# Mutating a minibinder against holo-ACP synthase

Target, holo-ACP synthase: MISVGNDIEEVSRFRRLLEIKPQMLQRIFSQYEWEYSLSKNQAQTLAGIWCAKEAVVKAVFNIKTIDVLDVQIQHHKSGAPYVFDILHFEMFANFEFSISISHTKNYATAICIVQKLF

Starting binder: QRFYSDAAGSLAYILVVILVNLKDGNAKIAGVSKEELEQKLLDANDAYEETGDESILEPFEEIYKKARARKISQ

Computed backbone of the complex, before any changes:
């Protein structure tokens, strides 16, 4: 079984929230994700991580309904993103998630491919 | 715990989901302009942080549900 999800978001929405209410955004990202974003272009980075979470949610929608808050994204030393965990959903232990994140100044996007392992 | 899939969750998550996806359609549900809806969401966050009153969420629940349904169907 192979399933796919994607998402696209306006970076400006995240930039505005960072400017006026950063604590609102801080509550919906893990501490790891938040701290990772601090050394980067934060609005682009958070928009990208959000897109990755949404792409995961869409990719598994026909398998199990999950929420964005259930998904944690981390990065390898190379900078490549990956799905670190899906909270409370051990059923996904037998699945492989592959994600990719891209952004421009104005948009972030992500894709997720999920495959069941044998 | 899971946020808002089937139960009340963090008020901040609901407000952020709406703010990130803010569109004319969301504003129409609320009967205001996009700018007015944004301010209402920010004020609701401030009020929740001061009081802990989850009933502040009630005016935004329908908007949130429609925003989530729209996102999934894209």
């Amino acid at each position: 079984m192979i399933s796919v999800g994607n998402d696209i978001e306006e970076v400006s929405r995240f930039r505005r929230l960072l400017e006026i209410k950063p604590q609102m955004l801080q509550r919906i990202f893990s501490q790891y994700e938040w701290e990772y974003s601090l050394s980067k272009n934060q609005a682009q980075t958070l928009a990208g991580i959000w897109c990755a979470k949404e792409a995961v949610v869409k990719a598994v929608f026909n398998i199990k309904t999950i929420d964005v808050l259930d998904v944690q994204i981390q990065h390898h030393k190379s900078g490549a993103p990956y799905v670190f965990d899906i909270l409370h959903f051990e059923m996904f232990a037998n699945f492989e998630f592959s994600i990719s994140i891209s952004h421009t100044k104005n948009y972030a996007t992500a894709i997720c491919i999920v495959q069941k392992l044998f | 715990q899971r946020f808002y899939s089937d139960a009340a969750g963090s008020l901040a998550y609901i407000l952020v989901v709406i703010l990130v996806n803010l569109k004319d359609g969301n504003a129409k549900i609320a009967g205001v302009s996009k700018e007015e809806l944004e301010q209402k969401l920010l004020d609701a966050n401030d009020a929740y942080e001061e009081t802990g009153d989850e009933s502040i969420l009630e005016p935004f629940e329908e908007i949130y549900k429609k925003a989530r349904a729209r996102k999934i169907s894209q």

Every structure and outcome described here was computed, and none was measured.

## Valine 16 to threonine, glycine 25 to proline, glycine 52 to lysine, arginine 68 to methionine

In the starting binder, the initial reference, Val16 lay against target Met24, Leu25 and Ile28, and Arg68 formed a salt bridge with target Glu54. Neither glycine made steady contact.

The variant was far inferior by the score and was discarded. It could not be placed reliably on the target, so contacts offered no explanation.

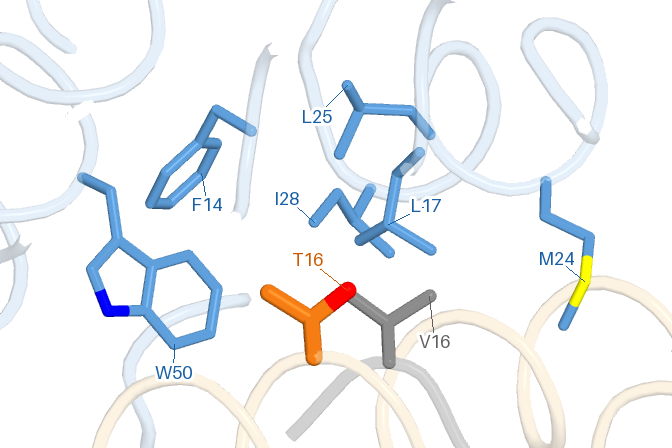
Valine 16 to threonine, with the old side chain gray, the new one orange, and target residues including Met24, Leu25 and Ile28 blue. These views use one predicted model apiece and draw its polar contacts as dashes; the discussion ignores those that don't recur across predictions.

## Asparagine 21 to serine, asparagine 45 to aspartate, glutamate 49 to phenylalanine, lysine 71 to arginine

Binder Asn21 grazed target Glu9, Asn45 touched target Met24 and hydrogen-bonded to Arg27, and Glu49 paired with that arginine. Binder Lys71 bridged target Asp7 and Glu9 and touched Glu54 and Lys58.

Predicted binding was probably reduced, and the reference stayed. Ser21 barely reached the target. Asp45 and Arg71 added salt bridges, but Phe49 lost its own, which may have outweighed them.

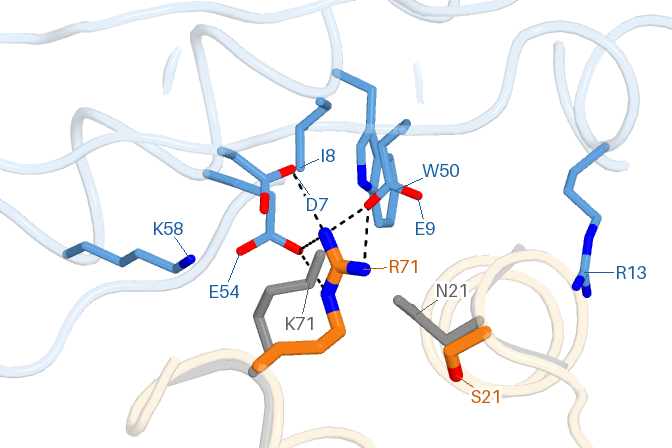
Lysine 71 to arginine and asparagine 21 to serine, with target Asp7, Glu9, Arg13 and Glu54.

## Tyrosine 4 to phenylalanine, valine 16 to threonine, asparagine 21 to threonine, lysine 34 to valine

Binder Tyr4 had no steady contact, Val16 occupied its hydrophobic patch, Asn21 grazed target Glu9, and Lys34 sat near the like-charged target Arg13.

Computed binding went down, so none was kept. Val34 removed the possible repulsion, but Thr16 retained only target Ile28, suggesting a cost in packing.

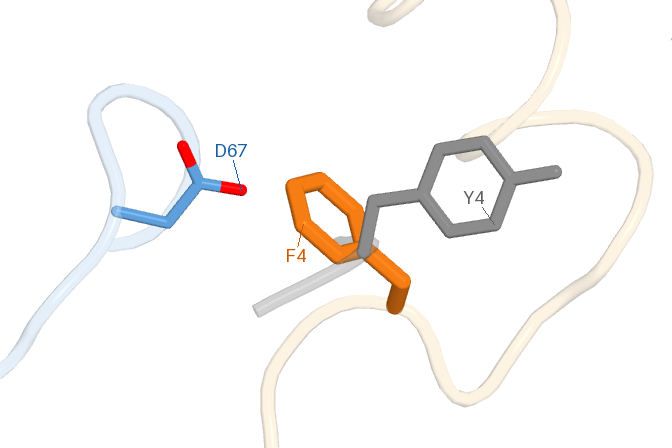
Tyrosine 4 to phenylalanine, with target Asp67.

## Valine 16 to threonine

This mutation isolated the binder residue resting on target Met24, Leu25 and Ile28.

The variant was probably inferior by the score and was set aside. Thr16 touched target Ile28 and Trp50, while binder Leu19 lost target Met24. Threonine resembles valine in shape, but its hydroxyl, with no target partner here, may have been costly to bury.

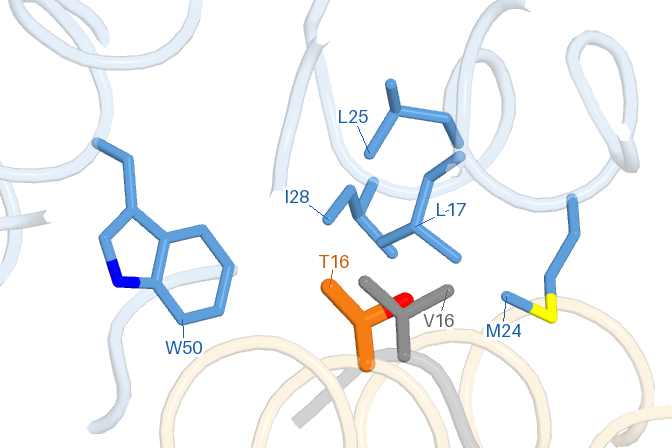
Valine 16 to threonine, with target Met24, Ile28 and Trp50.

## Serine 5 to threonine, leucine 22 to tryptophan, asparagine 45 to tyrosine, tyrosine 64 to arginine

Binder Ser5 lacked steady contacts, Leu22 made a backbone hydrogen bond to target Arg13, Asn45 met target Met24 and Arg27, and Tyr64 brushed target Asp67.

A predicted loss left the reference in place. Trp22 and Tyr45 preserved the hydrogen bonds, although binder Leu19 lost target Met24. No single cause stood out.

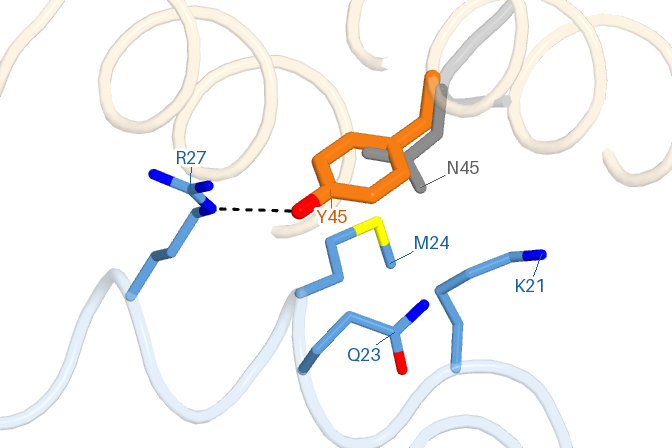
Asparagine 45 to tyrosine, with target Lys21, Met24 and Arg27.

## Arginine 2 to tryptophan, tyrosine 13 to isoleucine, asparagine 45 to valine, arginine 68 to lysine

Binder Arg2 and Arg68 paired with target Asp70 and Glu54, respectively. Binder Tyr13 and Asn45 combined packing with hydrogen bonds to target Asp67 and Arg27.

The variant was expected to be a much weaker binder and was dropped. All those polar links vanished, and Lys68 paired with target Asp67 instead. Positive charge alone apparently did not secure the original bridge.

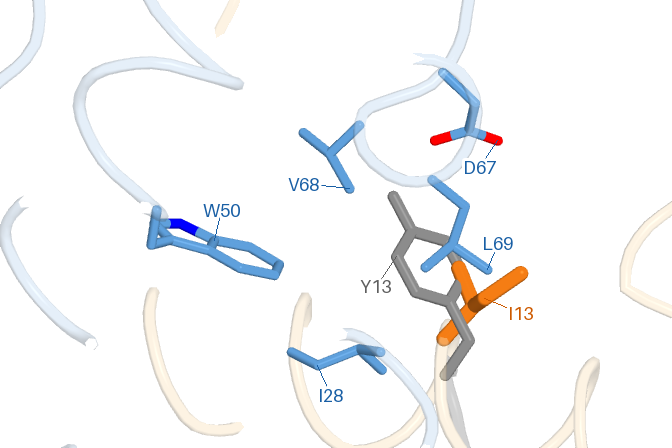
Tyrosine 13 to isoleucine, with target Asp67, Val68 and Leu69.

## Arginine 2 to tyrosine, glutamate 49 to glutamine, tyrosine 64 to phenylalanine, arginine 68 to leucine

Binder Arg2, Glu49 and Arg68 formed salt bridges with target Asp70, Arg27 and Glu54, respectively, while Tyr64 brushed target Asp67.

Computed binding fell sharply, and the reference stood. No dependable complex emerged, though neutral replacements could not have preserved those bridges.

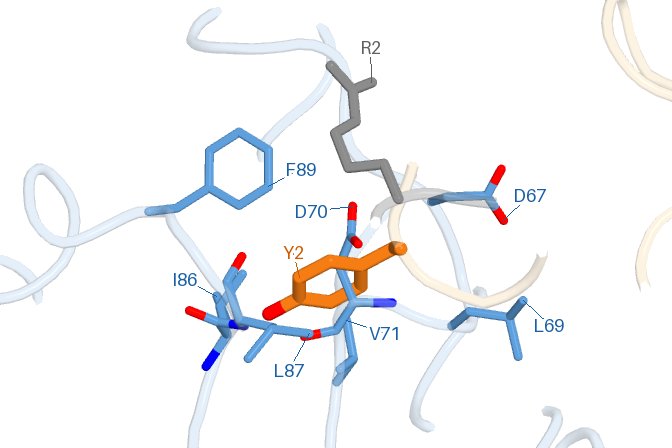
Arginine 2 to tyrosine, with the variant overlaid on the reference pose beside target Leu69 and Asp70.

## Leucine 42 to glutamine, arginine 68 to asparagine, lysine 71 to tryptophan, glutamine 74 to tryptophan

Binder Leu42 rested on target Ile20 and Lys21. Binder Arg68 and Lys71 engaged the target's acidic cluster of Asp7, Glu9 and Glu54, and Gln74 grazed target Lys58.

The predicted loss was large, and nothing was retained. The binder's placement was uncertain, so lost charge pairing remained only a plausible cause.

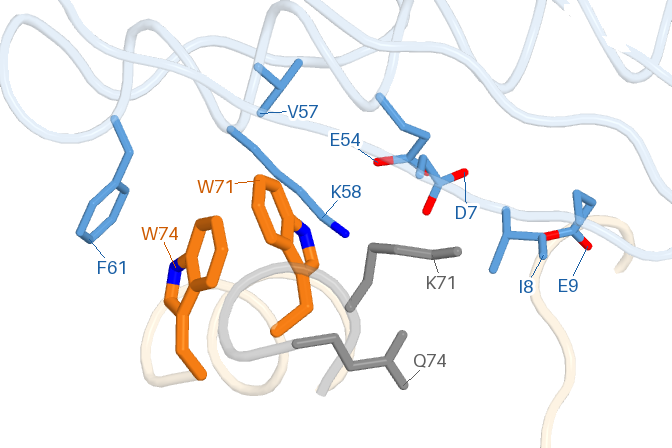
Lysine 71 to tryptophan and glutamine 74 to tryptophan, with target Asp7, Glu9, Glu54 and Lys58.

## Arginine 2 to histidine, valine 16 to leucine, leucine 19 to phenylalanine, leucine 22 to phenylalanine

Binder Arg2 paired with target Asp70, Val16 and Leu19 covered the patch around target Met24, and Leu22 bonded through its backbone to target Arg13.

Predicted binding was reduced, and the variant was discarded. His2 hydrogen-bonded to target Asp70 and Phe22 kept the backbone bond, but Leu16 and Phe19 both lost target Met24. The larger side chains may have fitted poorly.

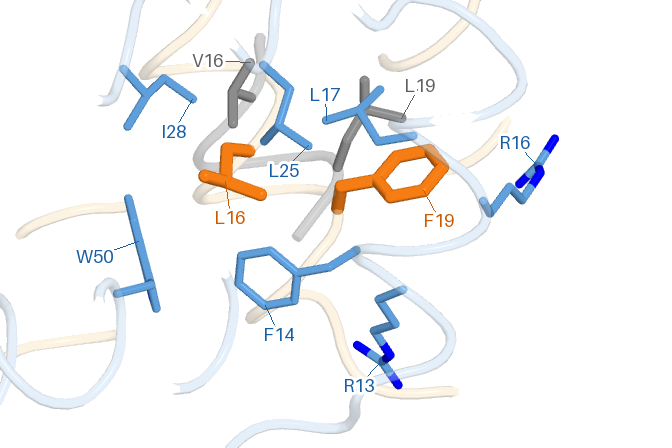
Valine 16 to leucine and leucine 19 to phenylalanine, with target Leu17, Leu25, Ile28 and Trp50.

## Glutamine 74 to tyrosine

The binder's terminal Gln74 barely reached target Lys58.

The variant was inferior by the score, so glutamine stayed. Tyr74 gained a hydrogen bond to the backbone of target Lys58, and the contacts did not explain the loss.

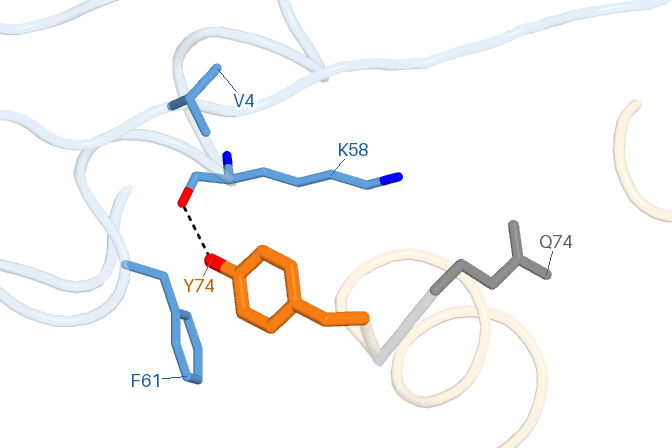
Glutamine 74 to tyrosine, with target Val4, Lys58 and Phe61.

## Lysine 28 to glutamate

Lys28, in the binder's first helix, had no steady target contact.

Predicted binding improved, and this variant became the reference. Glu28 made no steady contact either, although binder Val16 now also touched target Arg27. The charge reversal may have acted indirectly, through the binder's fold or longer-range electrostatics.

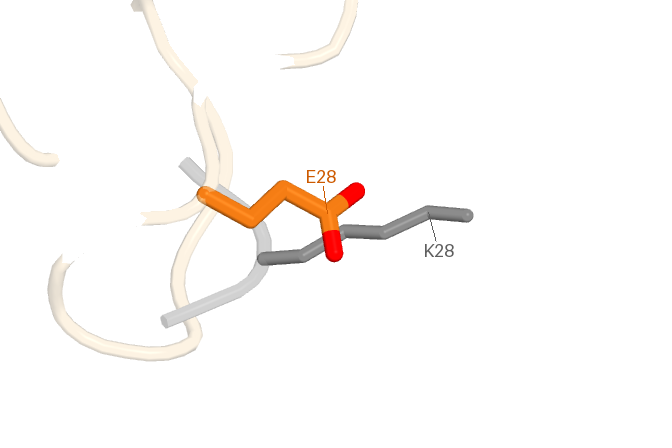
Lysine 28 to glutamate, with no target residue close enough to draw.

## Leucine 19 to aspartate

Leu19, also in the binder's first helix, nestled against target Leu17 and Met24.

Computed binding went down steeply, and leucine was retained. Asp19 gained a salt bridge to target Arg16 and a backbone hydrogen bond to Arg13, but abandoned the hydrophobic packing. Those polar links probably could not repay the loss of buried nonpolar surface.

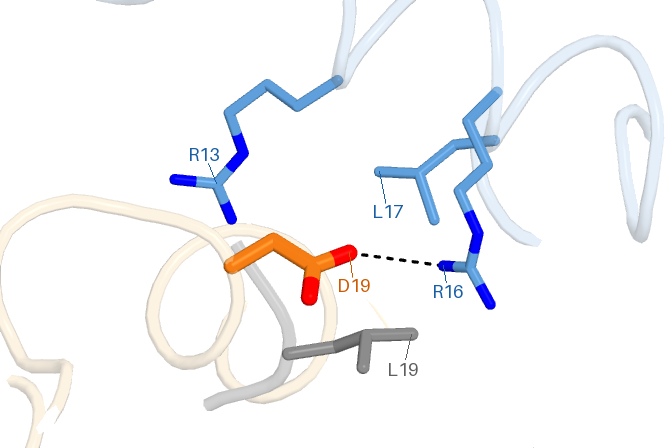
Leucine 19 to aspartate, with the old binder overlaid on the new pose beside target Arg13, Arg16 and Leu17.

## Arginine 68 to methionine

Arg68, in the binder's third helix, paired with target Glu54 and leaned on target Val68.

This mutation alone brought a large predicted loss and was rejected. Met68, long but uncharged, held no steady contact. The salt bridge therefore seemed important, consistent with the large losses in every earlier variant that replaced Arg68.

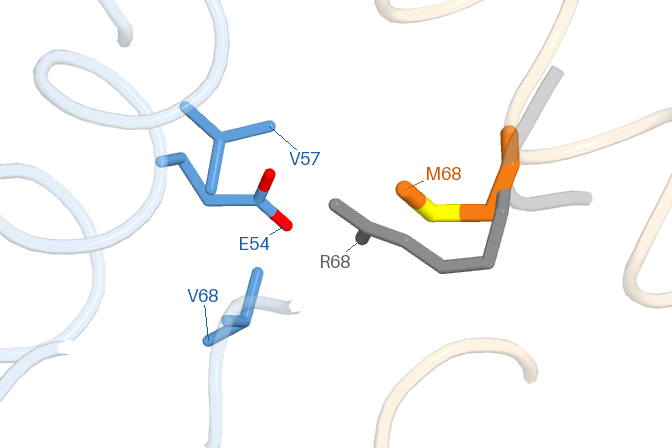
Arginine 68 to methionine, with target Glu54, Val57 and Val68.

## Leucine 11 to lysine, valine 16 to threonine, asparagine 21 to serine, alanine 69 to leucine

Binder Leu11 and Ala69 lacked steady contacts. Val16 touched target Met24, Leu25, Arg27 and Ile28, while Asn21 skimmed target Trp50 and Glu54.

The variant was superior by the score and became the reference. Thr16 kept most of the packing and hydrogen-bonded to the backbone of target Met24. Ser21 made only glancing contacts, and Lys11 and Leu69 no steady ones. A satisfied hydroxyl may explain why threonine was tolerated this time, but no individual mutation could be credited.

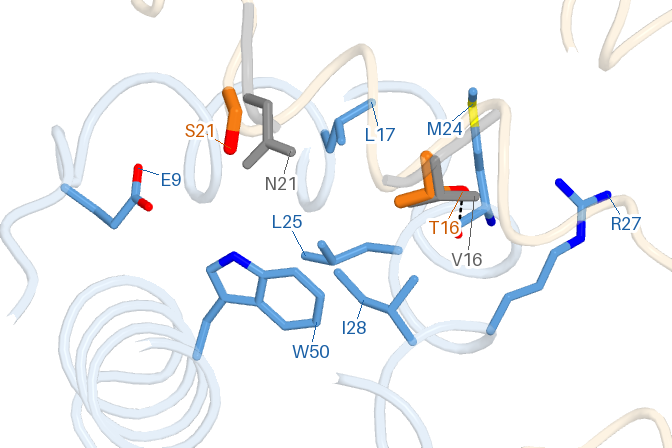
Valine 16 to threonine and asparagine 21 to serine, with target Glu9, Met24, Ile28 and Trp50.

## Phenylalanine 3 to isoleucine

Phe3, in the binder's opening loop, lay against target Asp70 and Leu87.

Predicted binding was essentially unchanged, and the reference stayed. Ile3 lost these contacts, suggesting that they contributed little.

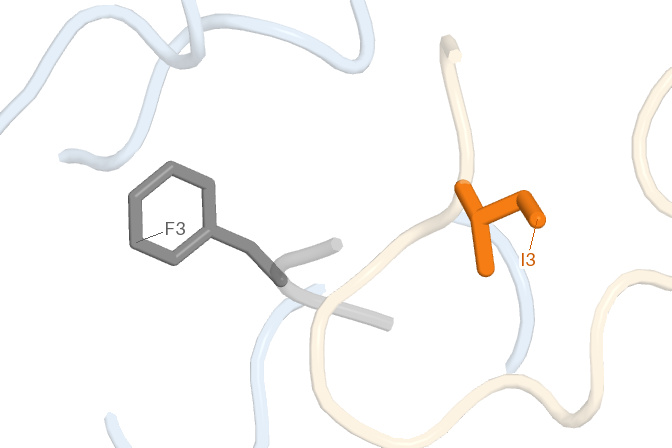
Phenylalanine 3 to isoleucine, with the old binder overlaid on the new pose and no target residue near enough to draw.

## Serine 21 to tryptophan

Binder Ser21 lightly touched target Glu9, Trp50 and Glu54.

The variant was expected to be a weaker binder, so serine remained. Trp21 hydrogen-bonded to target Glu54, but binder Val20 lost target Ile28 and binder Arg68 lost target Val68. The bulky ring may have disturbed neighboring packing.

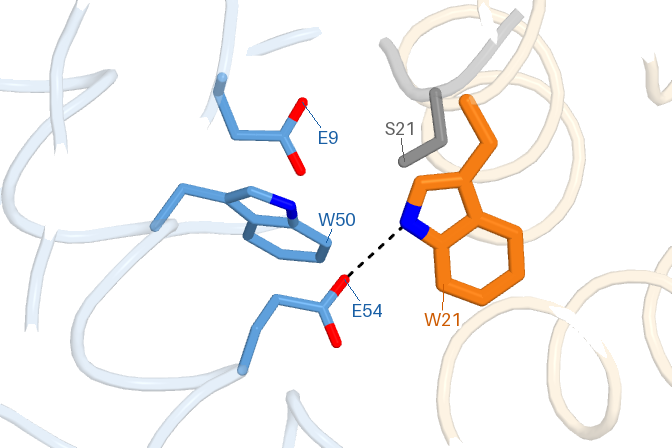
Serine 21 to tryptophan, with target Glu9, Trp50 and Glu54.

## Lysine 23 to isoleucine, glycine 25 to alanine, asparagine 26 to phenylalanine, lysine 66 to glutamine

Of these binder residues, only Lys23 had a steady partner, target Glu10.

Computed binding went up, making this the reference. Ile23 settled against target Arg13, while the other new residues made no steady contact. Binder Ser21 now hydrogen-bonded to target Glu9 and Trp50. Alanine favors helices more than glycine does, so a steadier first helix may have helped, although the mutations were not separated.

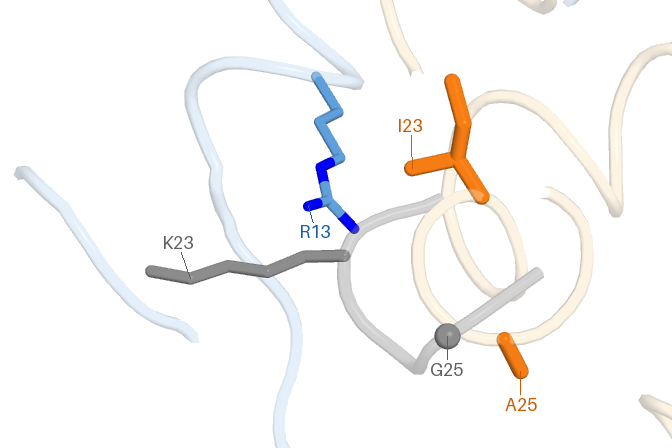
Lysine 23 to isoleucine and glycine 25 to alanine, with the old binder overlaid on the new pose beside target Arg13.

## Phenylalanine 3 to asparagine, aspartate 6 to methionine, asparagine 45 to isoleucine, lysine 71 to arginine

Binder Phe3 grazed target Ser30 and Gln72, and Asp6 had no steady partner. Asn45 met target Met24 and Arg27, and Lys71 bridged target Asp7, Glu9 and Glu54.

The result was a predicted loss, and none was kept. Target Arg27 lost its links to binder positions 12, 45 and 49, with Met6 only brushing it. Arg71 lost target Glu54 and approached the like-charged Lys58. Either disruption could have contributed.

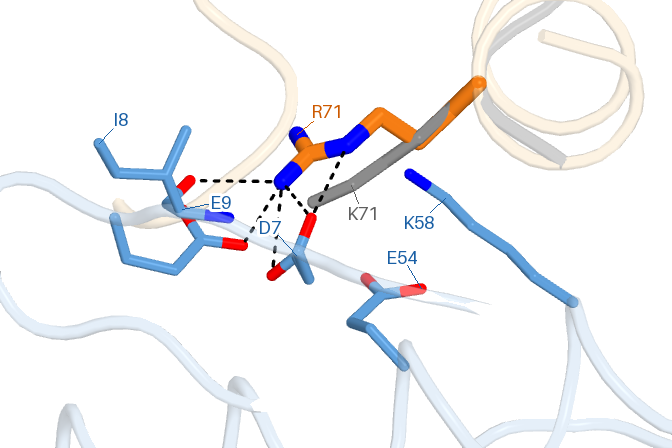
Lysine 71 to arginine, with target Asp7, Glu9, Glu54 and Lys58.

## The final design and what the predictions favor

The best design was far superior to the start by the score. It carried the new residues Lys11, Thr16, Ser21, Ile23, Ala25, Phe26, Glu28, Gln66 and Leu69, and its interface was confidently predicted.

Final binder: QRFYSDAAGSKAYILTVILVSLIDAFAEIAGVSKEELEQKLLDANDAYEETGDESILEPFEEIYKQARLRKISQ

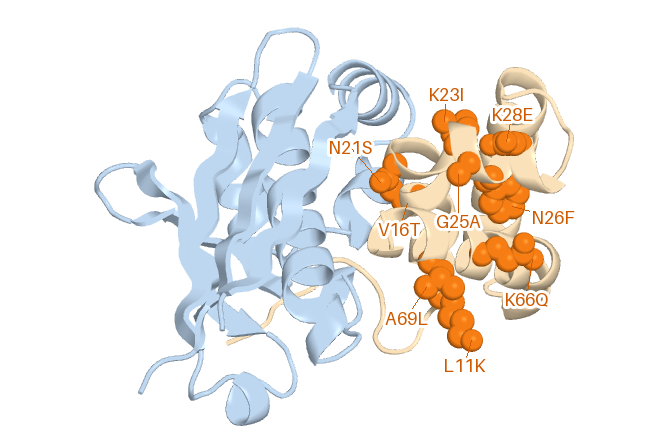
The final complex, with the target pale blue, the binder pale orange, and side chains that differ from the start as orange spheres.

The predictions favor a first helix with compact, largely nonpolar side chains at 16, 17, 19 and 20, covering target Phe14, Leu17, Met24, Leu25, Ile28 and Trp50. Leu19 has the clearest support, and threonine appears acceptable at 16 when its hydroxyl finds a partner. A small polar residue at binder position 21 suits target Glu9, Trp50 and Glu54.

Around this core, they favor complementary charges. In the third helix, Arg68 pairs with target Glu54 and Lys71 with the wider acidic cluster, while Leu69 and Ile72 cover target Phe61. In the second, Glu38, Asp46 and Glu49 face target Arg16, Lys21 and Arg27, with binder Asn45 also bonding to Arg27, although none of these was tested alone.

They disfavor replacing binder Arg68, putting aspartate at 19, or adding a large ring at 21 or 74. A new hydrogen bond or salt bridge is no assurance of a predicted gain, especially when it costs existing packing.